An arginine projects from a helix in the Nop domain of the Arabidopsis thaliana U4/U6 small nuclear ribonucleoprotein Prp31 homolog, with a leucine one turn away and other basic side chains nearby. This surface is the target for an antibody Fv. All structures and binding effects described here are computed, and none is measured.

The target sequence: IAPNLSAIVGSAVAAKLMGTAGGLSALAKMPACNVQVLGHKRKNLAGFSSATSQSRVGYLEQTEIYQSTPPGLQARAGRLVAAKSTLAARVDATRGDPLGISGKAFREEIRKKIEKWQE

The starting antibody: VH: EVQLVQSGAEVKKPGESLKISCKGSGYDLPYSVIGWVRQMPGKGLEWMGIIHFFDGLTRYSPSFQGQVTISADKSITTAYLQWSSLKASDTAMYYCARGEDYDPFYFEHWGQGTLVTVSS VL: DIVMTQTPLSSPVTLGQPASISCRSSQSDPLILFLSQRYWLQQRPGQPPRLLIYEVSIRASGVPDRFSGSGAGTDFTLKISRVEAEDVGVYYCMQSLWEQATFGGGTKVEIK

Antibody residues are marked heavy or light, and unmarked residues belong to the target. Numbering runs sequentially along each chain. Each mutant is compared with the parent sequence, meaning the best design so far.

What happens when heavy F54W is combined with light L31W, light L33Y and light F34D?

The set is predicted to impair binding and is dropped. In the parent sequence, heavy F54 rests against L87 and light L31 against L45, while light F34 grazes the target and light L33 has no lasting partner. The mutant cannot be placed reliably. Tryptophans may crowd those hydrophobic contacts, but no single mutation can be blamed.

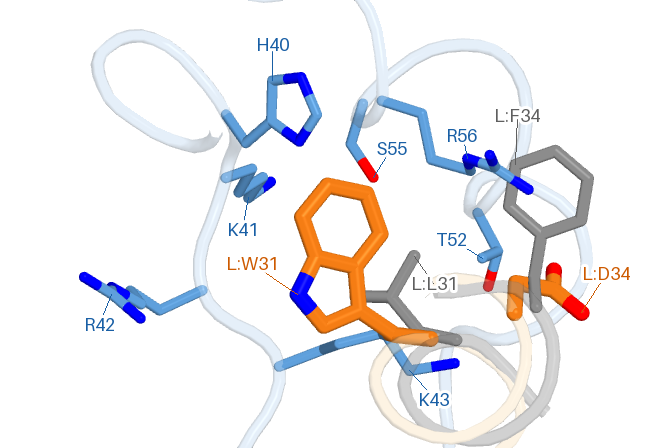
Light L31W and light F34D near target H40 to K43, T52, S55 and R56, with the old binder overlaid on the new pose, old side chains gray, new ones orange and target residues blue. The close-ups each come from a single predicted structure, whose polar contacts are dashed; the text goes by what most predictions agree on, which may be fewer bonds.

What does light W98G do?

It is predicted to improve binding and enters the parent sequence. The tryptophan lies against C33 and N34, whereas glycine only brushes C33. Heavy Y102 leaves R79, but light L97 now meets C33, and heavy R59 hydrogen-bonds to the K29 backbone. The bulky ring may keep other residues from settling against the target.

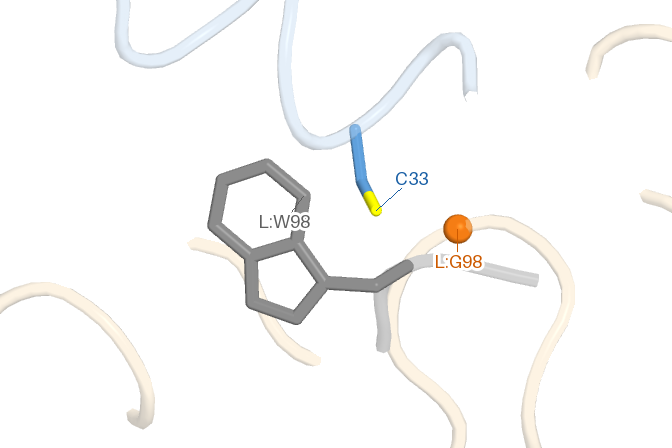
Light W98G beside target C33, with the old binder overlaid on the new pose.

How does heavy D55T fare?

Binding is predicted to be severely impaired, so the aspartate stays. It lies against R90 and forms a salt bridge with it, while the threonine mutant has no dependable placement. Threonine is neutral, and losing the charge pair is the likely cause.

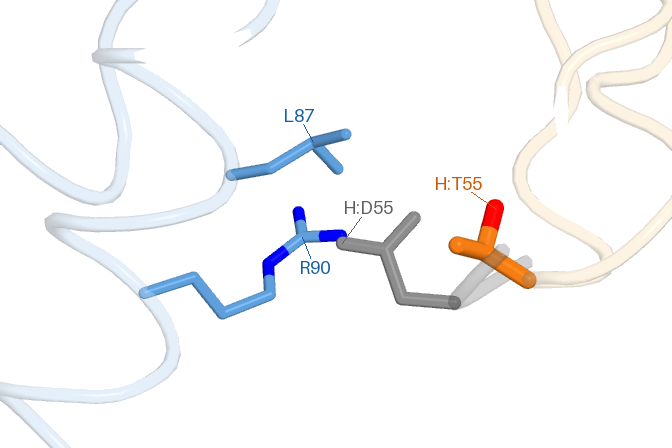
Heavy D55T with target L87 and R90.

What about reversing a charge with heavy D28R?

Predicted binding is about the same, and the parent sequence stands. The aspartate sits near the like-charged E109, and arginine finds no regular partner. The antibody shifts, bringing heavy H52 and heavy F54 to R90 while contacts with L87, E109 and W117 are lost. These changes may cancel.

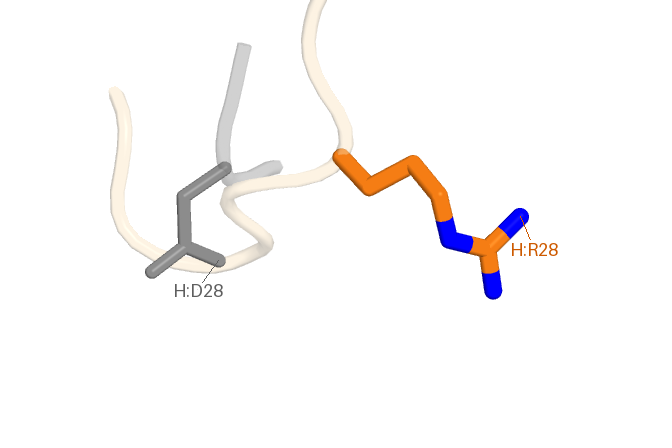
Heavy D28R, with the old binder overlaid on the new pose and no target residue close enough to draw.

What follows from heavy F54Y, heavy D101A, light V56A and light L97Y together?

They are predicted to impair binding greatly and are discarded. Beforehand, heavy F54 contacts L87 and F106, heavy D101 touches A83 and pairs with K84, light L97 meets C33, and light V56 has no consistent contact. The mutant's position is uncertain. Losing the K84 salt bridge or adding a hydroxyl beside hydrophobic residues could each contribute.

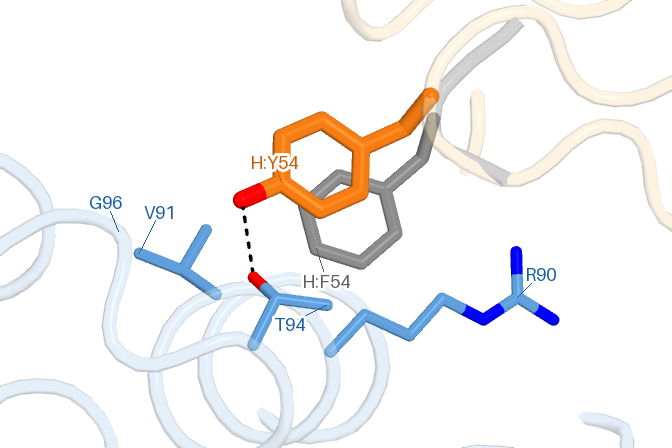
Heavy F54Y near target R90, V91, T94 and G96, with the old binder overlaid on the new pose.

What is the effect of heavy H52Y?

Modelled binding hardly moves, and the mutation is not kept. Neither ring engages the target consistently. Elsewhere, heavy E100 gains a salt bridge to K113, perhaps offset by heavy R59 losing its K29 hydrogen bond and approaching the positive R90.

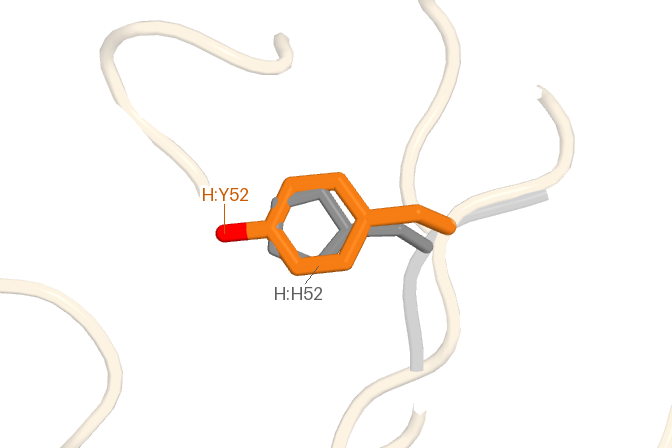
Heavy H52Y, with no target residue within drawing range.

And heavy G56S?

It is predicted to be roughly neutral, so glycine remains. Neither residue holds a target contact. Heavy D103 gains a salt bridge with R76 and the first light-chain loop reaches S50 and T52, but heavy R59 releases K29.

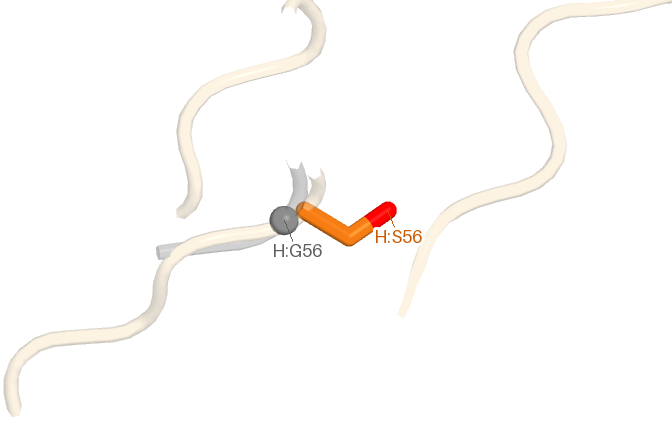
Heavy G56S, with no target residue near enough to show.

How do heavy L57F, heavy G99E, light F34Y and light L97Y behave as a set?

Predicted binding stays level, and none is carried forward. Heavy F57 meets R90 more fully than leucine does, light Y34 newly skims Y66, A75 and R79, and light Y97 keeps the C33 contact. Heavy position 99 has no firm partner either way. The antibody shifts and heavy Y31 and heavy F54 leave L87, so gains and losses may mask each other.

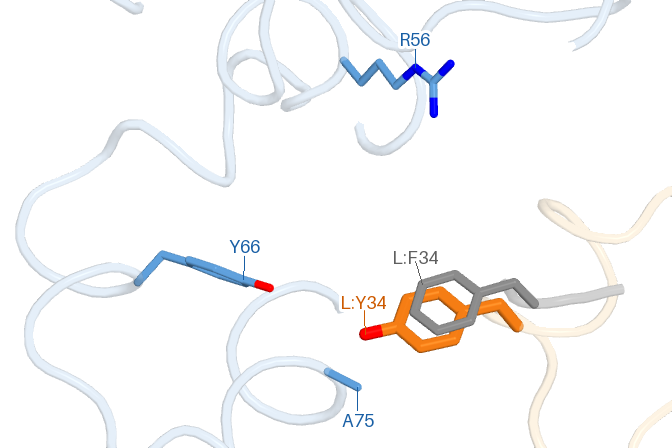
Light F34Y with target R56, Y66 and A75.

What comes of light S36H?

No appreciable change in binding is predicted, and serine stays. Neither side chain maintains contact with the target. Heavy R59 loses its hydrogen bond to K29, apparently at little cost.

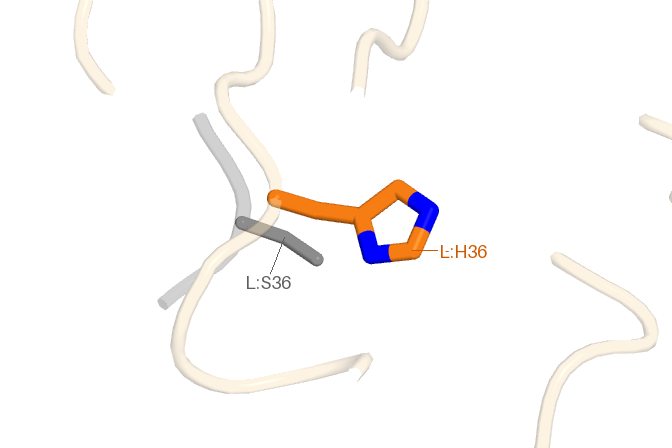
Light S36H, with no target residue close enough to draw.

Where does heavy D101G lead?

This mutation is predicted to impair binding and is rejected. Aspartate sits against A83 and forms a salt bridge with K84, whereas glycine merely grazes A83. The antibody also shifts, losing contacts with L87, E109 and K113. The charge pair probably helps hold it in position, and glycine may loosen the loop.

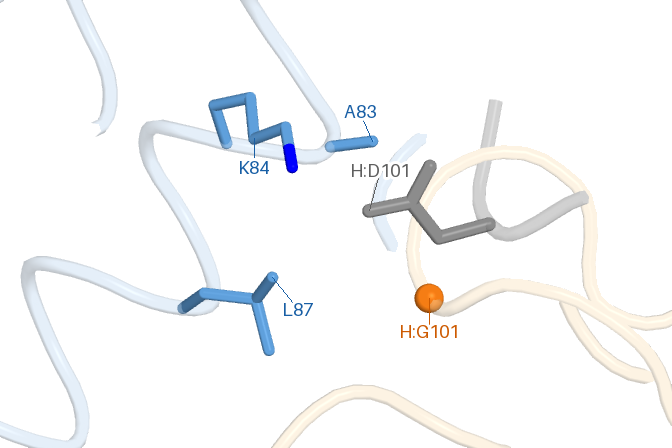
Heavy D101G with target A83, K84 and L87.

What does heavy L57F do alone?

Binding is predicted to improve, and phenylalanine joins the parent sequence. Leucine scarcely reaches R90, but the ring lies against it, with no other contact changes. A broad aromatic face probably suits arginine's long side chain and flat charged tip.

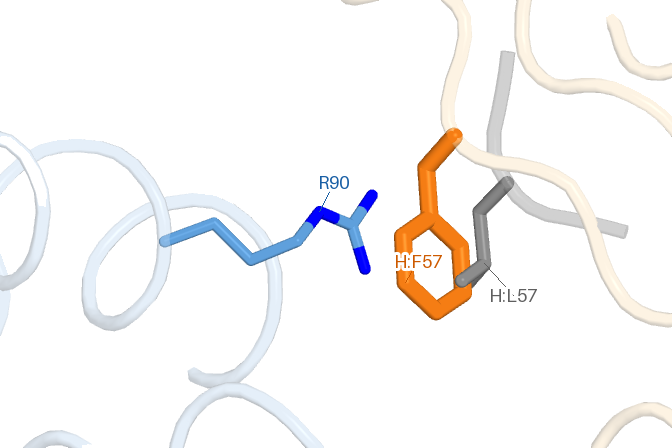
Heavy L57F beside target R90.

What if heavy H52Y, heavy G56S, light V56L and light L97Y are added?

Together they are predicted to impair binding, so the parent sequence is unchanged. Heavy position 52 still brushes L87 and R90, light position 97 still meets C33, and position 56 of each antibody chain stays unengaged. Among other rearrangements, heavy Y31 leaves L87 and heavy D103 loses its R79 salt bridge. The mutated residues' own contacts do not explain the result.

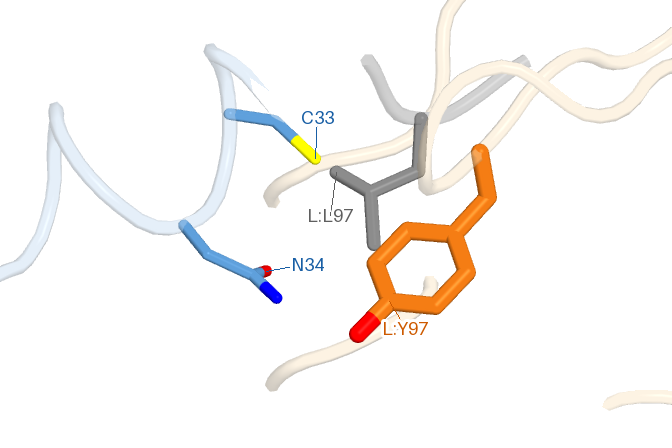
Light L97Y in the combined mutant, with target C33 and N34.

How does light L97Y fare by itself?

Computed binding is essentially unchanged, and leucine is retained. Either side chain rests on C33. The first light-chain loop gains contacts with F48, Q54 and V57, possibly balancing those the third heavy-chain loop loses with R79 and K113.

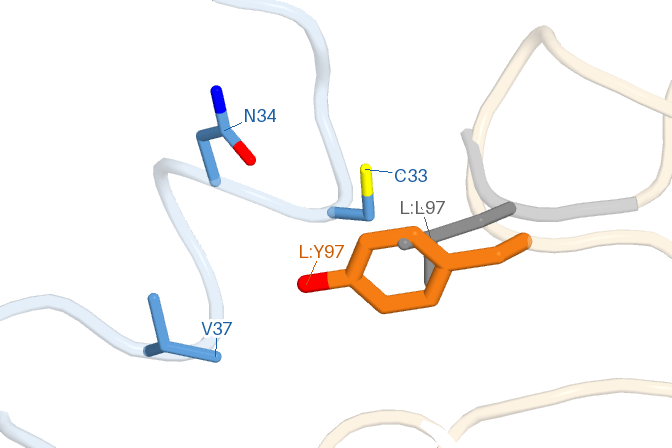
Light L97Y with target C33, N34 and V37.

What about heavy L29F, heavy P30T, heavy H52Y and light L97Y?

This combination is predicted to improve binding slightly and becomes the parent sequence. Heavy Y52 settles against L87, which histidine only skims, and light Y97 keeps C33 while adding a hydrogen bond to N34. Heavy positions 29 and 30 have no regular target partner before or after. Light E99 reaches P31, although heavy D103 loses its R79 salt bridge. Neither tyrosine helps alone in earlier mutants, so the credit belongs to the set.

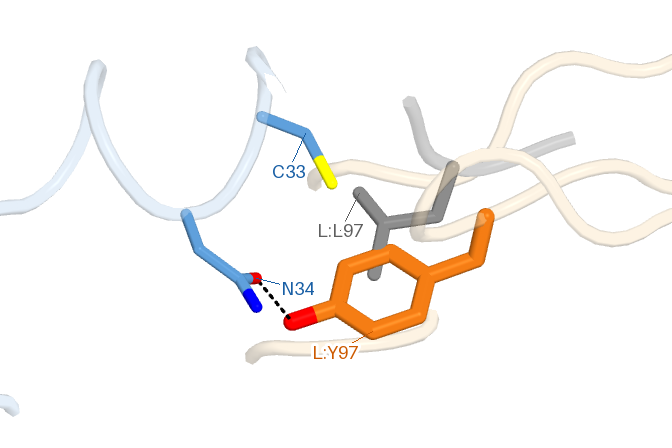
Light L97Y in this combination, beside target C33 and N34.

What does adding a methyl group through light G98A do?

It is predicted to improve binding and is carried forward. Glycine makes only glancing contact with P31 and C33, while alanine nestles against P31. Given the earlier result with tryptophan, the position seems to suit a small side chain that fills the space without crowding it.

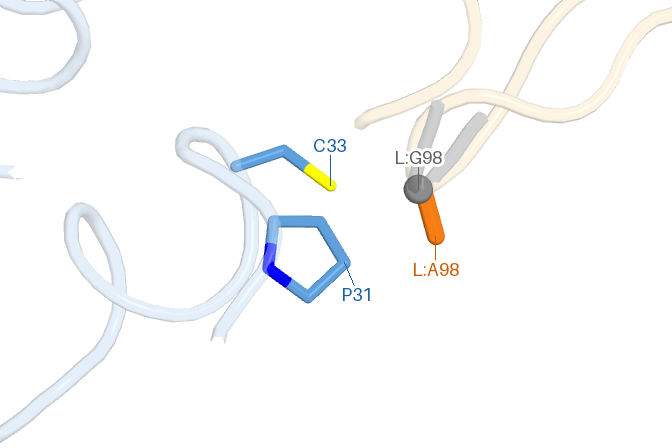
Light G98A with target P31 and C33.

How does heavy Y52E compare?

The prediction is for similar binding, so tyrosine stays. Glutamate trades the ring's contact with L87 for a salt bridge to R90, while heavy F54 moves from V91 to L87. The hydrophobic and charged arrangements appear to be worth about the same.

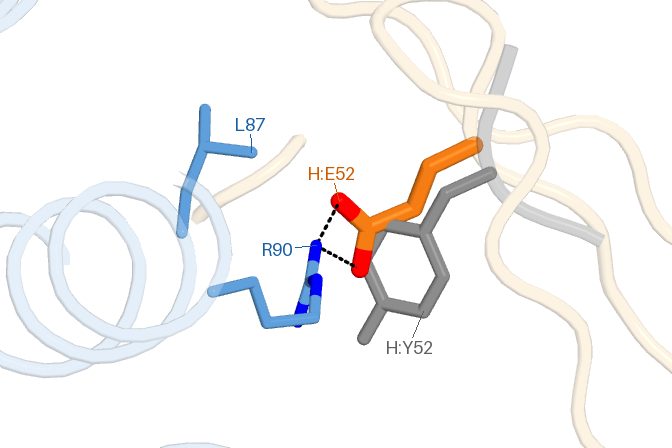
Heavy Y52E with target L87 and R90.

What happens with heavy F57L?

Restoring leucine is predicted to impair binding, and phenylalanine is kept. Both contact R90 here, but with leucine heavy R59 lets go of K29 and P31, and heavy D101 fits less closely against K84, despite new contacts elsewhere. The ring may support the surrounding fit as well as covering the arginine.

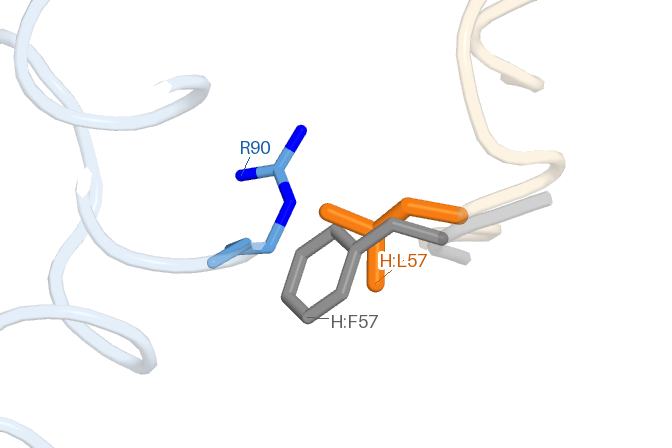
Heavy F57L beside target R90.

Which design comes out best overall?

It carries heavy L29F, heavy P30T, heavy H52Y, heavy L57F, light L97Y and light W98A. It is predicted to bind far better than the start, with moderate confidence in the modelled interface.

Its sequence: VH: EVQLVQSGAEVKKPGESLKISCKGSGYDFTYSVIGWVRQMPGKGLEWMGIIYFFDGFTRYSPSFQGQVTISADKSITTAYLQWSSLKASDTAMYYCARGEDYDPFYFEHWGQGTLVTVSS VL: DIVMTQTPLSSPVTLGQPASISCRSSQSDPLILFLSQRYWLQQRPGQPPRLLIYEVSIRASGVPDRFSGSGAGTDFTLKISRVEAEDVGVYYCMQSYAEQATFGGGTKVEIK

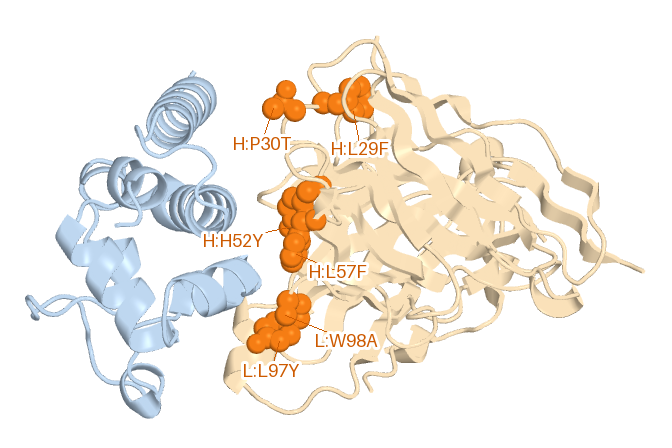
The whole final complex, with the target pale blue, the binder pale orange and side chains that differ from the start as orange spheres.

What does this target want from a binder?

The predictions favor acidic side chains facing its basic residues, above all heavy D55 at R90 and heavy D101 at K84. Light D29 and light E55 also pair with R42 and R79, though neither is varied. Aromatic residues surround the heavy-chain salt bridges: phenylalanine is preferred to leucine at heavy 57 against R90, while heavy Y31, heavy F54 and heavy Y102 cover L87, V91, F106 and L80. Heavy 52 accepts either tyrosine or glutamate.

On the light chain, the models place leucines at light 31 and light 35 against L45 and V37, allow leucine or tyrosine at light 97, and favor a small alanine at light 98 beside P31. They argue against tryptophan at light 98 and against removing the charge at heavy 55 or heavy 101, and they show little return from single mutations at positions that do not touch the target.